Scientist: A tryptophan on a beta strand stands out at this site on our target, an Imm33 domain-containing immunity protein from Actinomycetes.

The target sequence is: MEFIPNAGACLATLNVINRTGVVRWMVRVPSQMPADNGWQIMSHLDTTEYLNDLANWQIVDFNDLCAIEPALIGIWDMPVGSDLQIVRDDRIRIFDTPTGREIPVEAWYVPPDKRA

The starting nanobody, numbered sequentially along its chain, is: QVQLQESGGGLVQPGGSLRLSCAASGFTISDYVMSWVRQAPGEGREWVSSIRWLGARKYYADSVKGRFTIARDNVKNTLYLLMDSLKSDDTAVYYCARIDFSSYDVEISWGQGTQVTVSS

Computed backbone of the complex, before any changes:
Amino acid sequence: MEFIPNAGACLATLNVINRTGVVRWMVRVPSQMPADNGWQIMSHLDTTEYLNDLANWQIVDFNDLCAIEPALIGIWDMPVGSDLQIVRDDRIRIFDTPTGREIPVEAWYVPPDKRA
Amino acid sequence: QVQLQESGGGLVQPGGSLRLSCAASGFTISDYVMSWVRQAPGEGREWVSSIRWLGARKYYADSVKGRFTIARDNVKNTLYLLMDSLKSDDTAVYYCARIDFSSYDVEISWGQGTQVTVSS
């Protein structure tokens, strides 16, 4: 499924990819390769030790992760340097990790086919 | 019980240096985002710097980049802000904060603050 045209690839942990954990923490870093969109997607289960082991990471299609966690659509175009948390109760809420401020829904990316 | 106690503020001349400390108890600082936030008289709170758990990644407001350094000592459970090249615009009460993303709501715990005054 393609939610976002030309979204490229990113890094995600095995707990995200295998759905063992829930997507919780997302960081965008400078691109390593042309196809790499710079996102790093982590689950609520991922400890420091787990994340420091490169065997627990894979390169994946960003749109495949959006199928796992639709909230990732909303972060797509946030700039390099973004460090974000997803908090879910009766709705999706996205927070800036360094400040604890909520990212308003008005700032979320909307795919072209979902715009008026 | 979460407690944050700042210290190290004072009066300093422009171009001077200070080290602020925030002693934490009731939790382990390396498990949370720890932040410095300042408030000048008659102004709102301004985020200054944060350090997070994984990799001890450090974040700075543009107004302090290159002059301030955030650090933590996990053995002493203490957060630091090393301030160099201080300017009059840095005059404020400096607060230590813990940001907790583990609940349904994001919760911020605040210290009492320490005054930094930069004047000639």
């Amino acid at each position: 499924m393609e939610f976002i045209p030309n979204a490229g690839a990113c890094l995600a942990t095995l707990n995200v990819i295998n759905r063992t954990g829930v997507v919780r923490w997302m960081v965008r870093v400078p691109s390593q390769m042309p196809a790499d969109n710079g996102w790093q997607i982590m689950s609520h289960l991922d400890t420091t030790e787990y994340l420091n082991d490169l065997a627990n990471w894979q390169i994946v299609d960003f749109n495949d992760l959006c199928a796992i966690e639709p909230a990732l659509i909303g972060i797509w175009d946030m700039p390099v340097g973004s460090d974000l948390q997803i908090v879910r109760d009766d709705r999706i809420r996205i927070f800036d990790t360094p400040t604890g401020r909520e990212i308003p829904v008005e700032a979320w990316y909307v795919p072209p086919d979902k715009r008026a | 019980q979460v407690q944050l106690q700042e210290s190290g503020g004072g009066l300093v001349q422009p171009g001077g240096s200070l080290r602020l400390s925030c002693a934490a108890s009731g939790f382990t600082i390396s498990d949370y985002v720890m932040s410095w936030v300042r408030q000048a008289p008659g102004e709102g709170r301004e985020w200054v710097s944060s350090i997070r758990w994984l990799g001890a990644r450090k974040y700075y407001a543009d107004s302090v980049k290159g002059r301030f350094t955030i650090a933590r000592d996990n053995v002493k459970n203490t957060l630091y802000l090393l301030m160099d090249s201080l300017k009059s615009d840095d005059t404020a009460v400096y607060y230590c904060a813990r940001i907790d993303f583990s609940s349904y709501d994001v919760e911020i715990s605040w210290g009492q603050g320490t005054q930094v005054t930069v004047s000639s």

How do they meet?

Colleague: The structures and binding effects here are all computed, not measured. That tryptophan, target W25, lies against binder R52, W53 and L54 in CDR2, while binder R52 and Y59 engage target D83. Binder S35 and S50 hydrogen-bond to the backbone of target P98, and CDR3 covers the area around target F95.

Scientist: What happens to binding with R52G+L54I+G55L, all in CDR2?

Colleague: It is predicted to improve greatly. Where glycine offered nothing, L55 rests against target W25, T48 and L51, and its backbone hydrogen-bonds to T48. I54 still touches W25 and T48. Removing R52 costs a salt bridge to target D83, but binder R57 takes it over and also meets W25. Better burial of this nonpolar patch may explain the gain, though no substitution is isolated. All three carry forward.

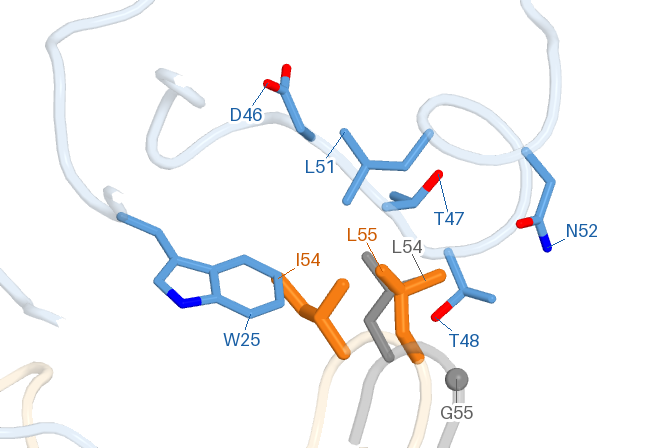
L54I+G55L beside target W25, T48 and L51, with old side chains gray, new ones orange and target residues blue. Only one of the repeated predictions is pictured each time, with dashes for its possible hydrogen bonds; the text goes by what most predictions agree on, which may be fewer bonds.

Scientist: Would V106M, in CDR3, lose grip on the target?

Colleague: Yes, its predicted grip loosens. Valine sits against target V87 and F95; methionine keeps F95 but trades V87 for G100. A compact, branched side chain seems to fit these strands better than a long, flexible one. V106 stays.

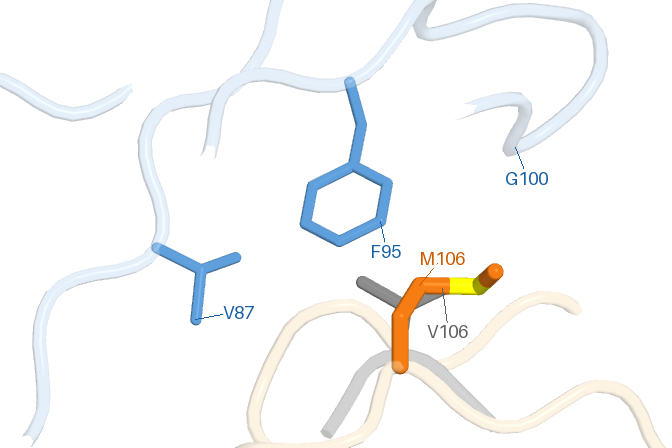
V106M beside target V87, F95 and G100.

Scientist: Would I54M+S102T+S103R make the binder better?

Colleague: Probably not; it is predicted to be worse. M54 leaves target T48 for T47 and L51, while binder L55 loses its hydrogen bond, R57 its salt bridge and Y104 its contact with target D89. In CDR3, T102 finds no lasting partner and R103 only grazes target V87, so little appears to offset those losses.

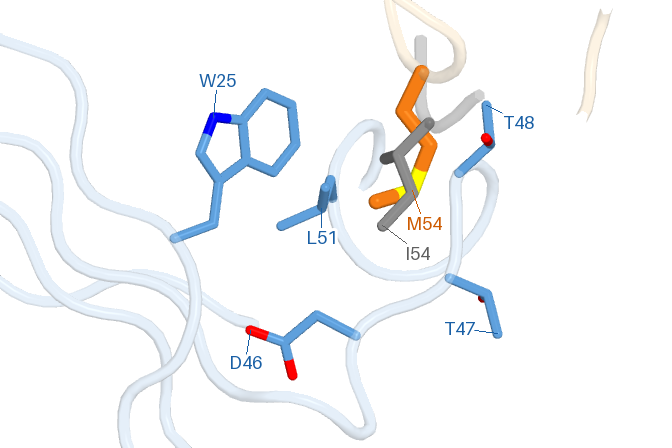
I54M beside target W25, T47, T48 and L51.

Scientist: Would S50M+F101Q+Y104K bind more weakly than the best design so far, or more strongly?

Colleague: Far more weakly, by prediction, and with no reliable bound arrangement, only the old contacts offer clues. S50 hydrogen-bonds to target P98, which methionine's side chain cannot mimic. F101, in CDR3, nestles among target Q85, F95, T97 and G100, and Y104 leans on D89. Losing the hydroxyl or either ring could matter.

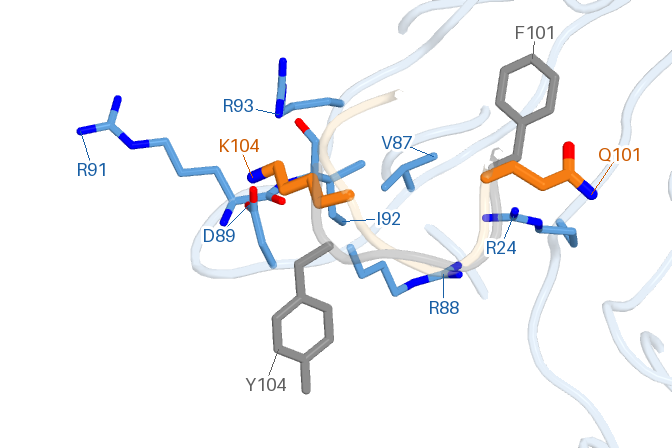
F101Q+Y104K laid onto the earlier design's pose, near target R24, V87 and D89.

Scientist: What does S50L+I99Y+V106F do to affinity?

Colleague: It sharply reduces predicted affinity, leaving the binder's placement uncertain. S50 normally meets target P98, I99 in CDR3 meets T99 and G100, and V106 meets V87 and F95. Every replacement is larger, so crowding is a plausible cause.

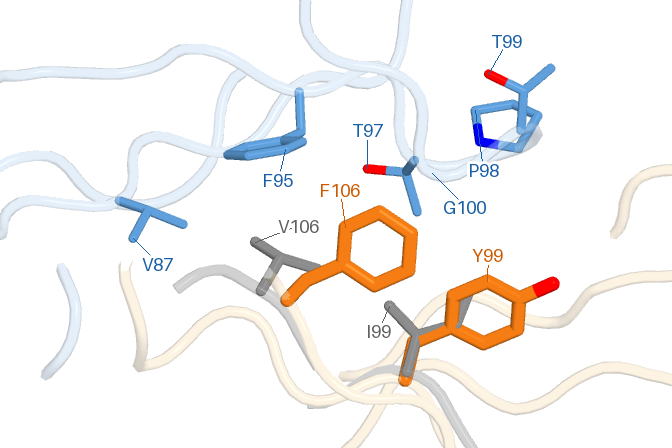
I99Y+V106F near target V87, F95, T99 and G100.

Scientist: How does binding respond to S35I+L55F+F101R?

Colleague: It is expected to deteriorate badly, and no trustworthy complex emerges. S35I removes the CDR1 hydroxyl that bonds to target P98, L55F puts a rigid ring where leucine fits against target W25, and F101R brings charge to the patch around target F95. Their effects cannot be separated.

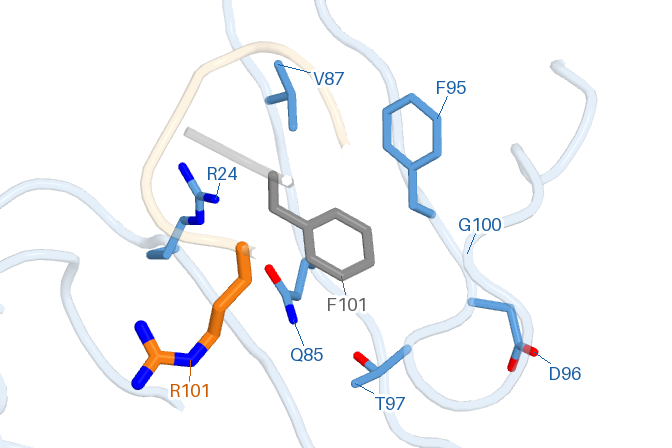
F101R near target R24, Q85, F95 and T97.

Scientist: If R57Q+Y59L+S103I were made, would it lose grip?

Colleague: Yes, the computed grip is far looser, with no dependable docking. S103 only skims target V87, but R57 and Y59 in CDR2 hold target D83 through a salt bridge and a hydrogen bond. Removing both the charge and the hydroxyl may leave that carboxylate poorly partnered.

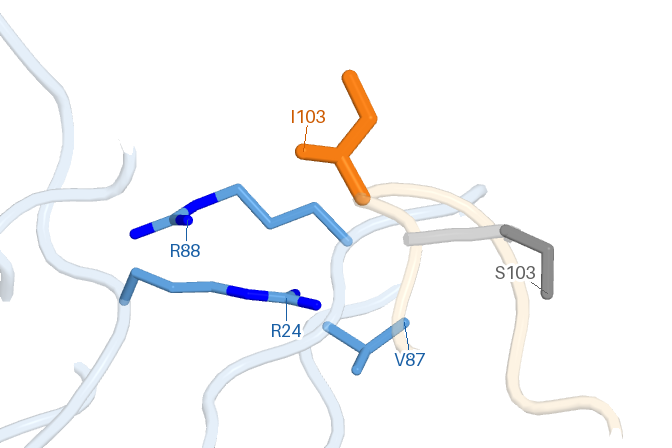
S103I laid onto the earlier design's pose, near target R24, V87 and R88.

Scientist: Would R57N+Y104W be an improvement?

Colleague: Probably not; the prediction is far worse. Short, neutral N57 hardly reaches target D83 and leaves W25. W104 only brushes target V87, R88 and D89, where tyrosine rested on D89. Binder W53 gains target Q85, but L55 loses target T48 and L51, suggesting that the disturbance spreads through CDR2.

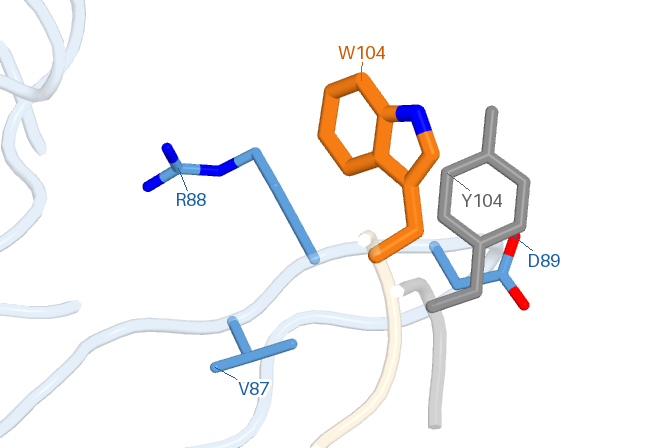
Y104W beside target V87, R88 and D89.

Scientist: Is V33K+I54V+F101R weaker or stronger than the best design so far?

Colleague: Much weaker in the predictions, which cannot place it with confidence. V33, in CDR1, lies just at the edge of target T97 and P98, and I54V trims a contact with target W25 and T48. Lysine and arginine both replace nonpolar residues near target T97, where burying charge could be costly.

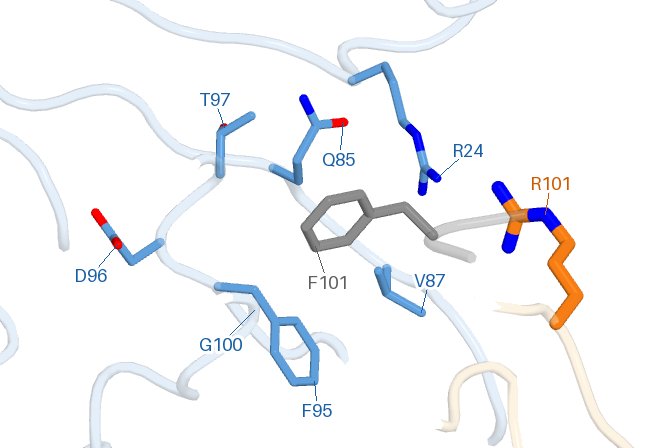
F101R laid onto the earlier design's pose, near target Q85, F95, T97 and G100.

Scientist: How does I99V+Y104N affect affinity?

Colleague: Computed affinity falls steeply, and the bound geometry is unresolved. Both substitutions shrink CDR3 side chains, I99 against target T99 and G100, and Y104 against target D89. Lost packing is a reasonable guess. The first round's variant remains the best design so far.

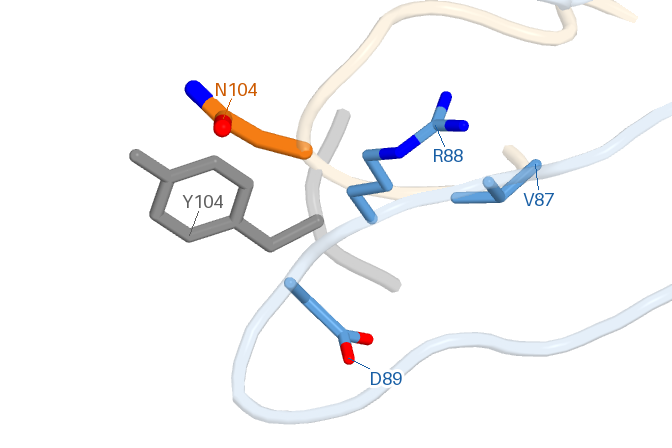
Y104N near target V87, R88 and D89.

Scientist: What happens when the binder carries L55W?

Colleague: Predicted binding stays about level. Tryptophan keeps target W25 and L51, adds M42 and hydrogen-bonds to N52, but gives up T48. Binder W53 regains target W25, while R57 loses both W25 and its salt bridge. Gains and losses seem to cancel, and L55 stays.

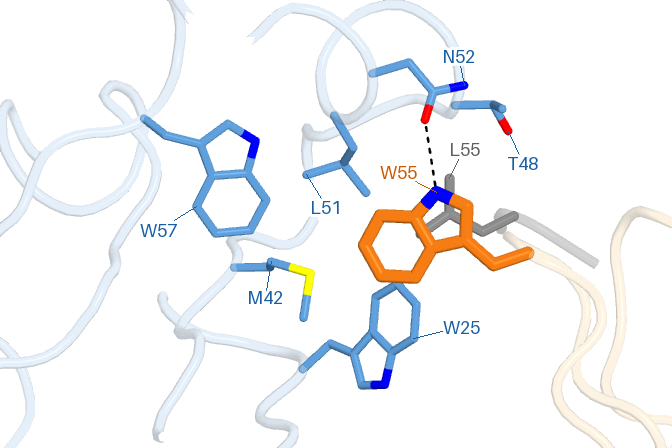
L55W beside target W25, M42, T48, L51 and N52.

Scientist: Would G52T+S103F loosen the grip?

Colleague: No, it is predicted to tighten. Where serine scarcely met target V87, F103 lies along target R88, and their backbones hydrogen-bond. T52 adds light contact with target D83 and T97. Binder S102 gains a backbone hydrogen bond to target R24, though Y104 slips off D89. Anchoring CDR3 to the strand may help, but the credit belongs to the pair, and both carry forward.

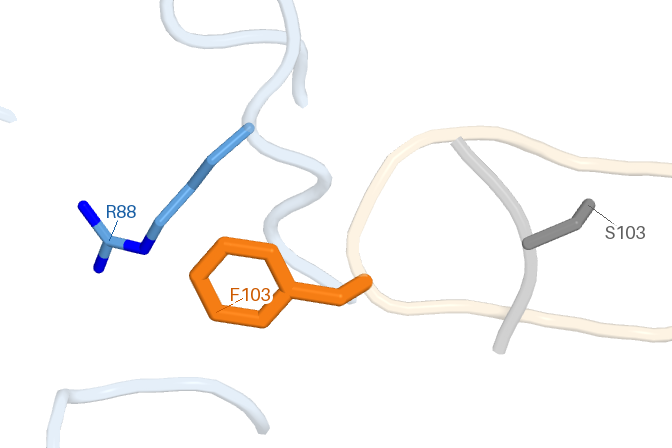
S103F beside target R88, with the old binder laid onto the new pose.

Scientist: Would F101R+Y104R+D105G make a better binder?

Colleague: Probably not; it is modelled as far worse, without a credible binding mode. Y104 and D105 now only graze the target around V87, whereas F101 is well seated against target F95 and its neighbors. Losing that ring is a likely cause, although added positive charge near target R24 and R88 could also hurt.

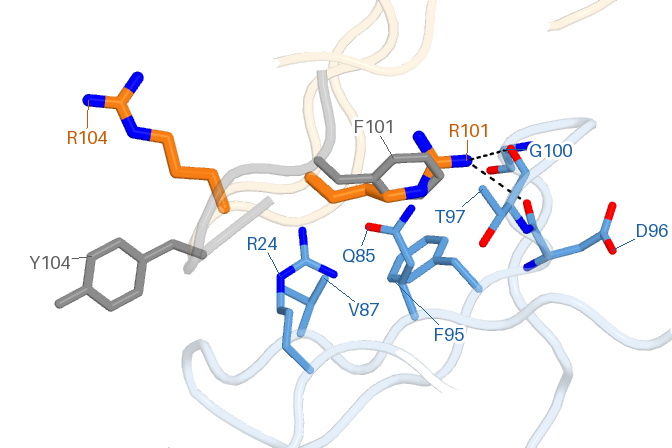
F101R+Y104R with target R24, Q85, F95 and T97.

Scientist: Would W53P, in CDR2, bind more weakly or more strongly?

Colleague: More strongly, the prediction says. W53 only brushes target Q85 and T97, and proline makes no persistent contact, so the contacts do not explain it. Proline might stiffen the loop in a useful shape. P53 joins the best design so far.

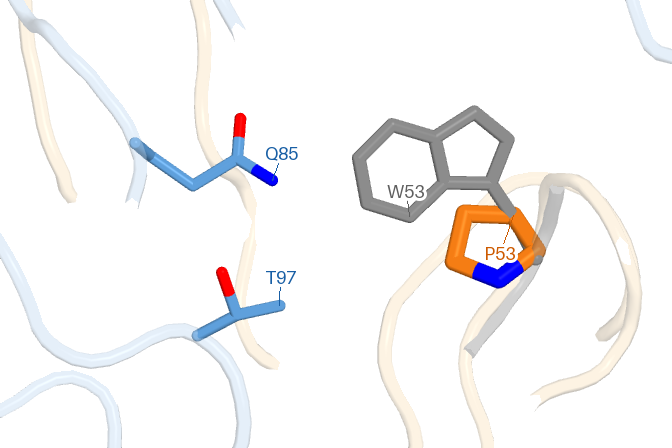
W53P near target Q85 and T97.

Scientist: What does I54L+Y59F+I99N do to affinity?

Colleague: It lowers expected affinity greatly, and no convincing complex forms in the model. Y59F deletes the hydroxyl that bonds to target D83, I99N makes the contact with target T99 and G100 polar, and I54L reshapes the side chain beside target W25. Any could contribute.

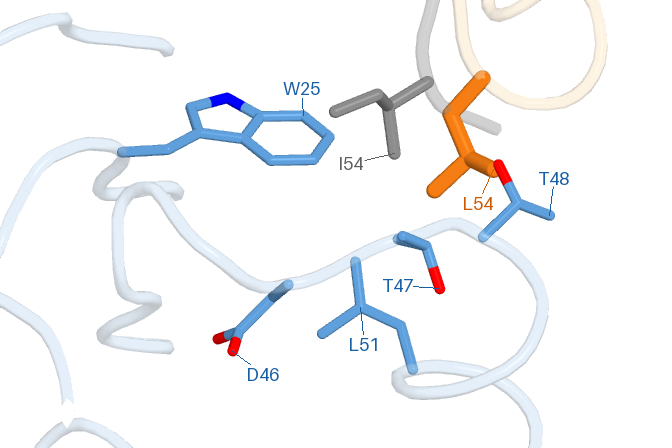
I54L laid onto the earlier design's pose, near target W25, T48 and L51.

Scientist: What becomes of binding with T52S+S102G+F103D?

Colleague: It is predicted to deteriorate. D103 keeps the backbone hydrogen bond with target R88 but loses phenylalanine's packing against V22 and R88, and no salt bridge appears. G102 loses the bond to target R24, S52 has no stable contact, and binder L55 lets go of target T48. Covering R88 may matter more than matching its charge, though this round cannot isolate that.

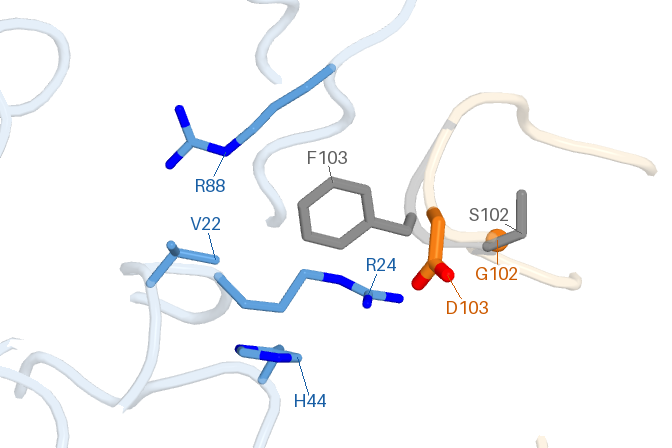
S102G+F103D beside target V22, R24 and R88.

Scientist: Which design comes out best overall?

Colleague: The one carrying R52T+W53P+L54I+G55L+S103F relative to the start. It is predicted to bind far better, with a confidently modelled interface.

Its sequence is: QVQLQESGGGLVQPGGSLRLSCAASGFTISDYVMSWVRQAPGEGREWVSSITPILARKYYADSVKGRFTIARDNVKNTLYLLMDSLKSDDTAVYYCARIDFSFYDVEISWGQGTQVTVSS

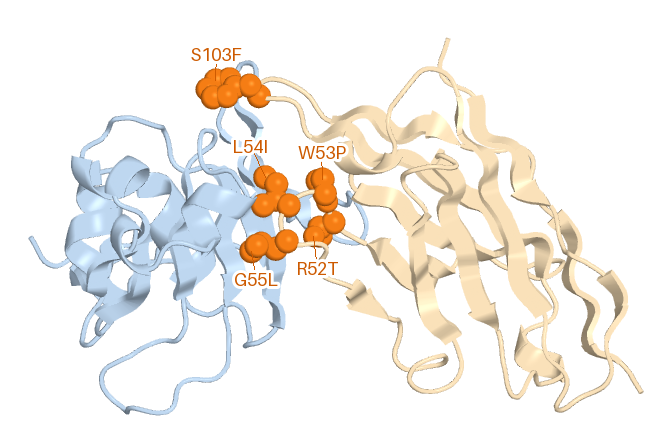
The whole final complex, with the target pale blue, the binder pale orange and side chains that differ from the start as orange spheres.

Scientist: So what does this target want from a binder?

Colleague: The predictions favor nonpolar cover for target W25, T48 and L51, supplied by binder I54 and L55, with tryptophan tolerated at 55. They favor a positive charge and a hydroxyl, R57 and Y59, beside target D83, and proline over tryptophan at binder position 53. The backbone of target P98 is held by the small S35 and S50, together with framework W47.

In CDR3, they favor isoleucine at 99 against target T99 and G100, an aromatic ring at 101 against F95, and compact valine at 106 against V87 and F95. Binder S102 and F103 add backbone hydrogen bonds to target R24 and R88, with the ring covering V22 and R88.

They disfavor bulk at binder positions 35 and 50, polar or charged replacements for F101, resizing I99, enlarging V106 and stripping target D83 of its partners. Apart from V106M, those warnings come from combined substitutions, so each is less certain for any single position.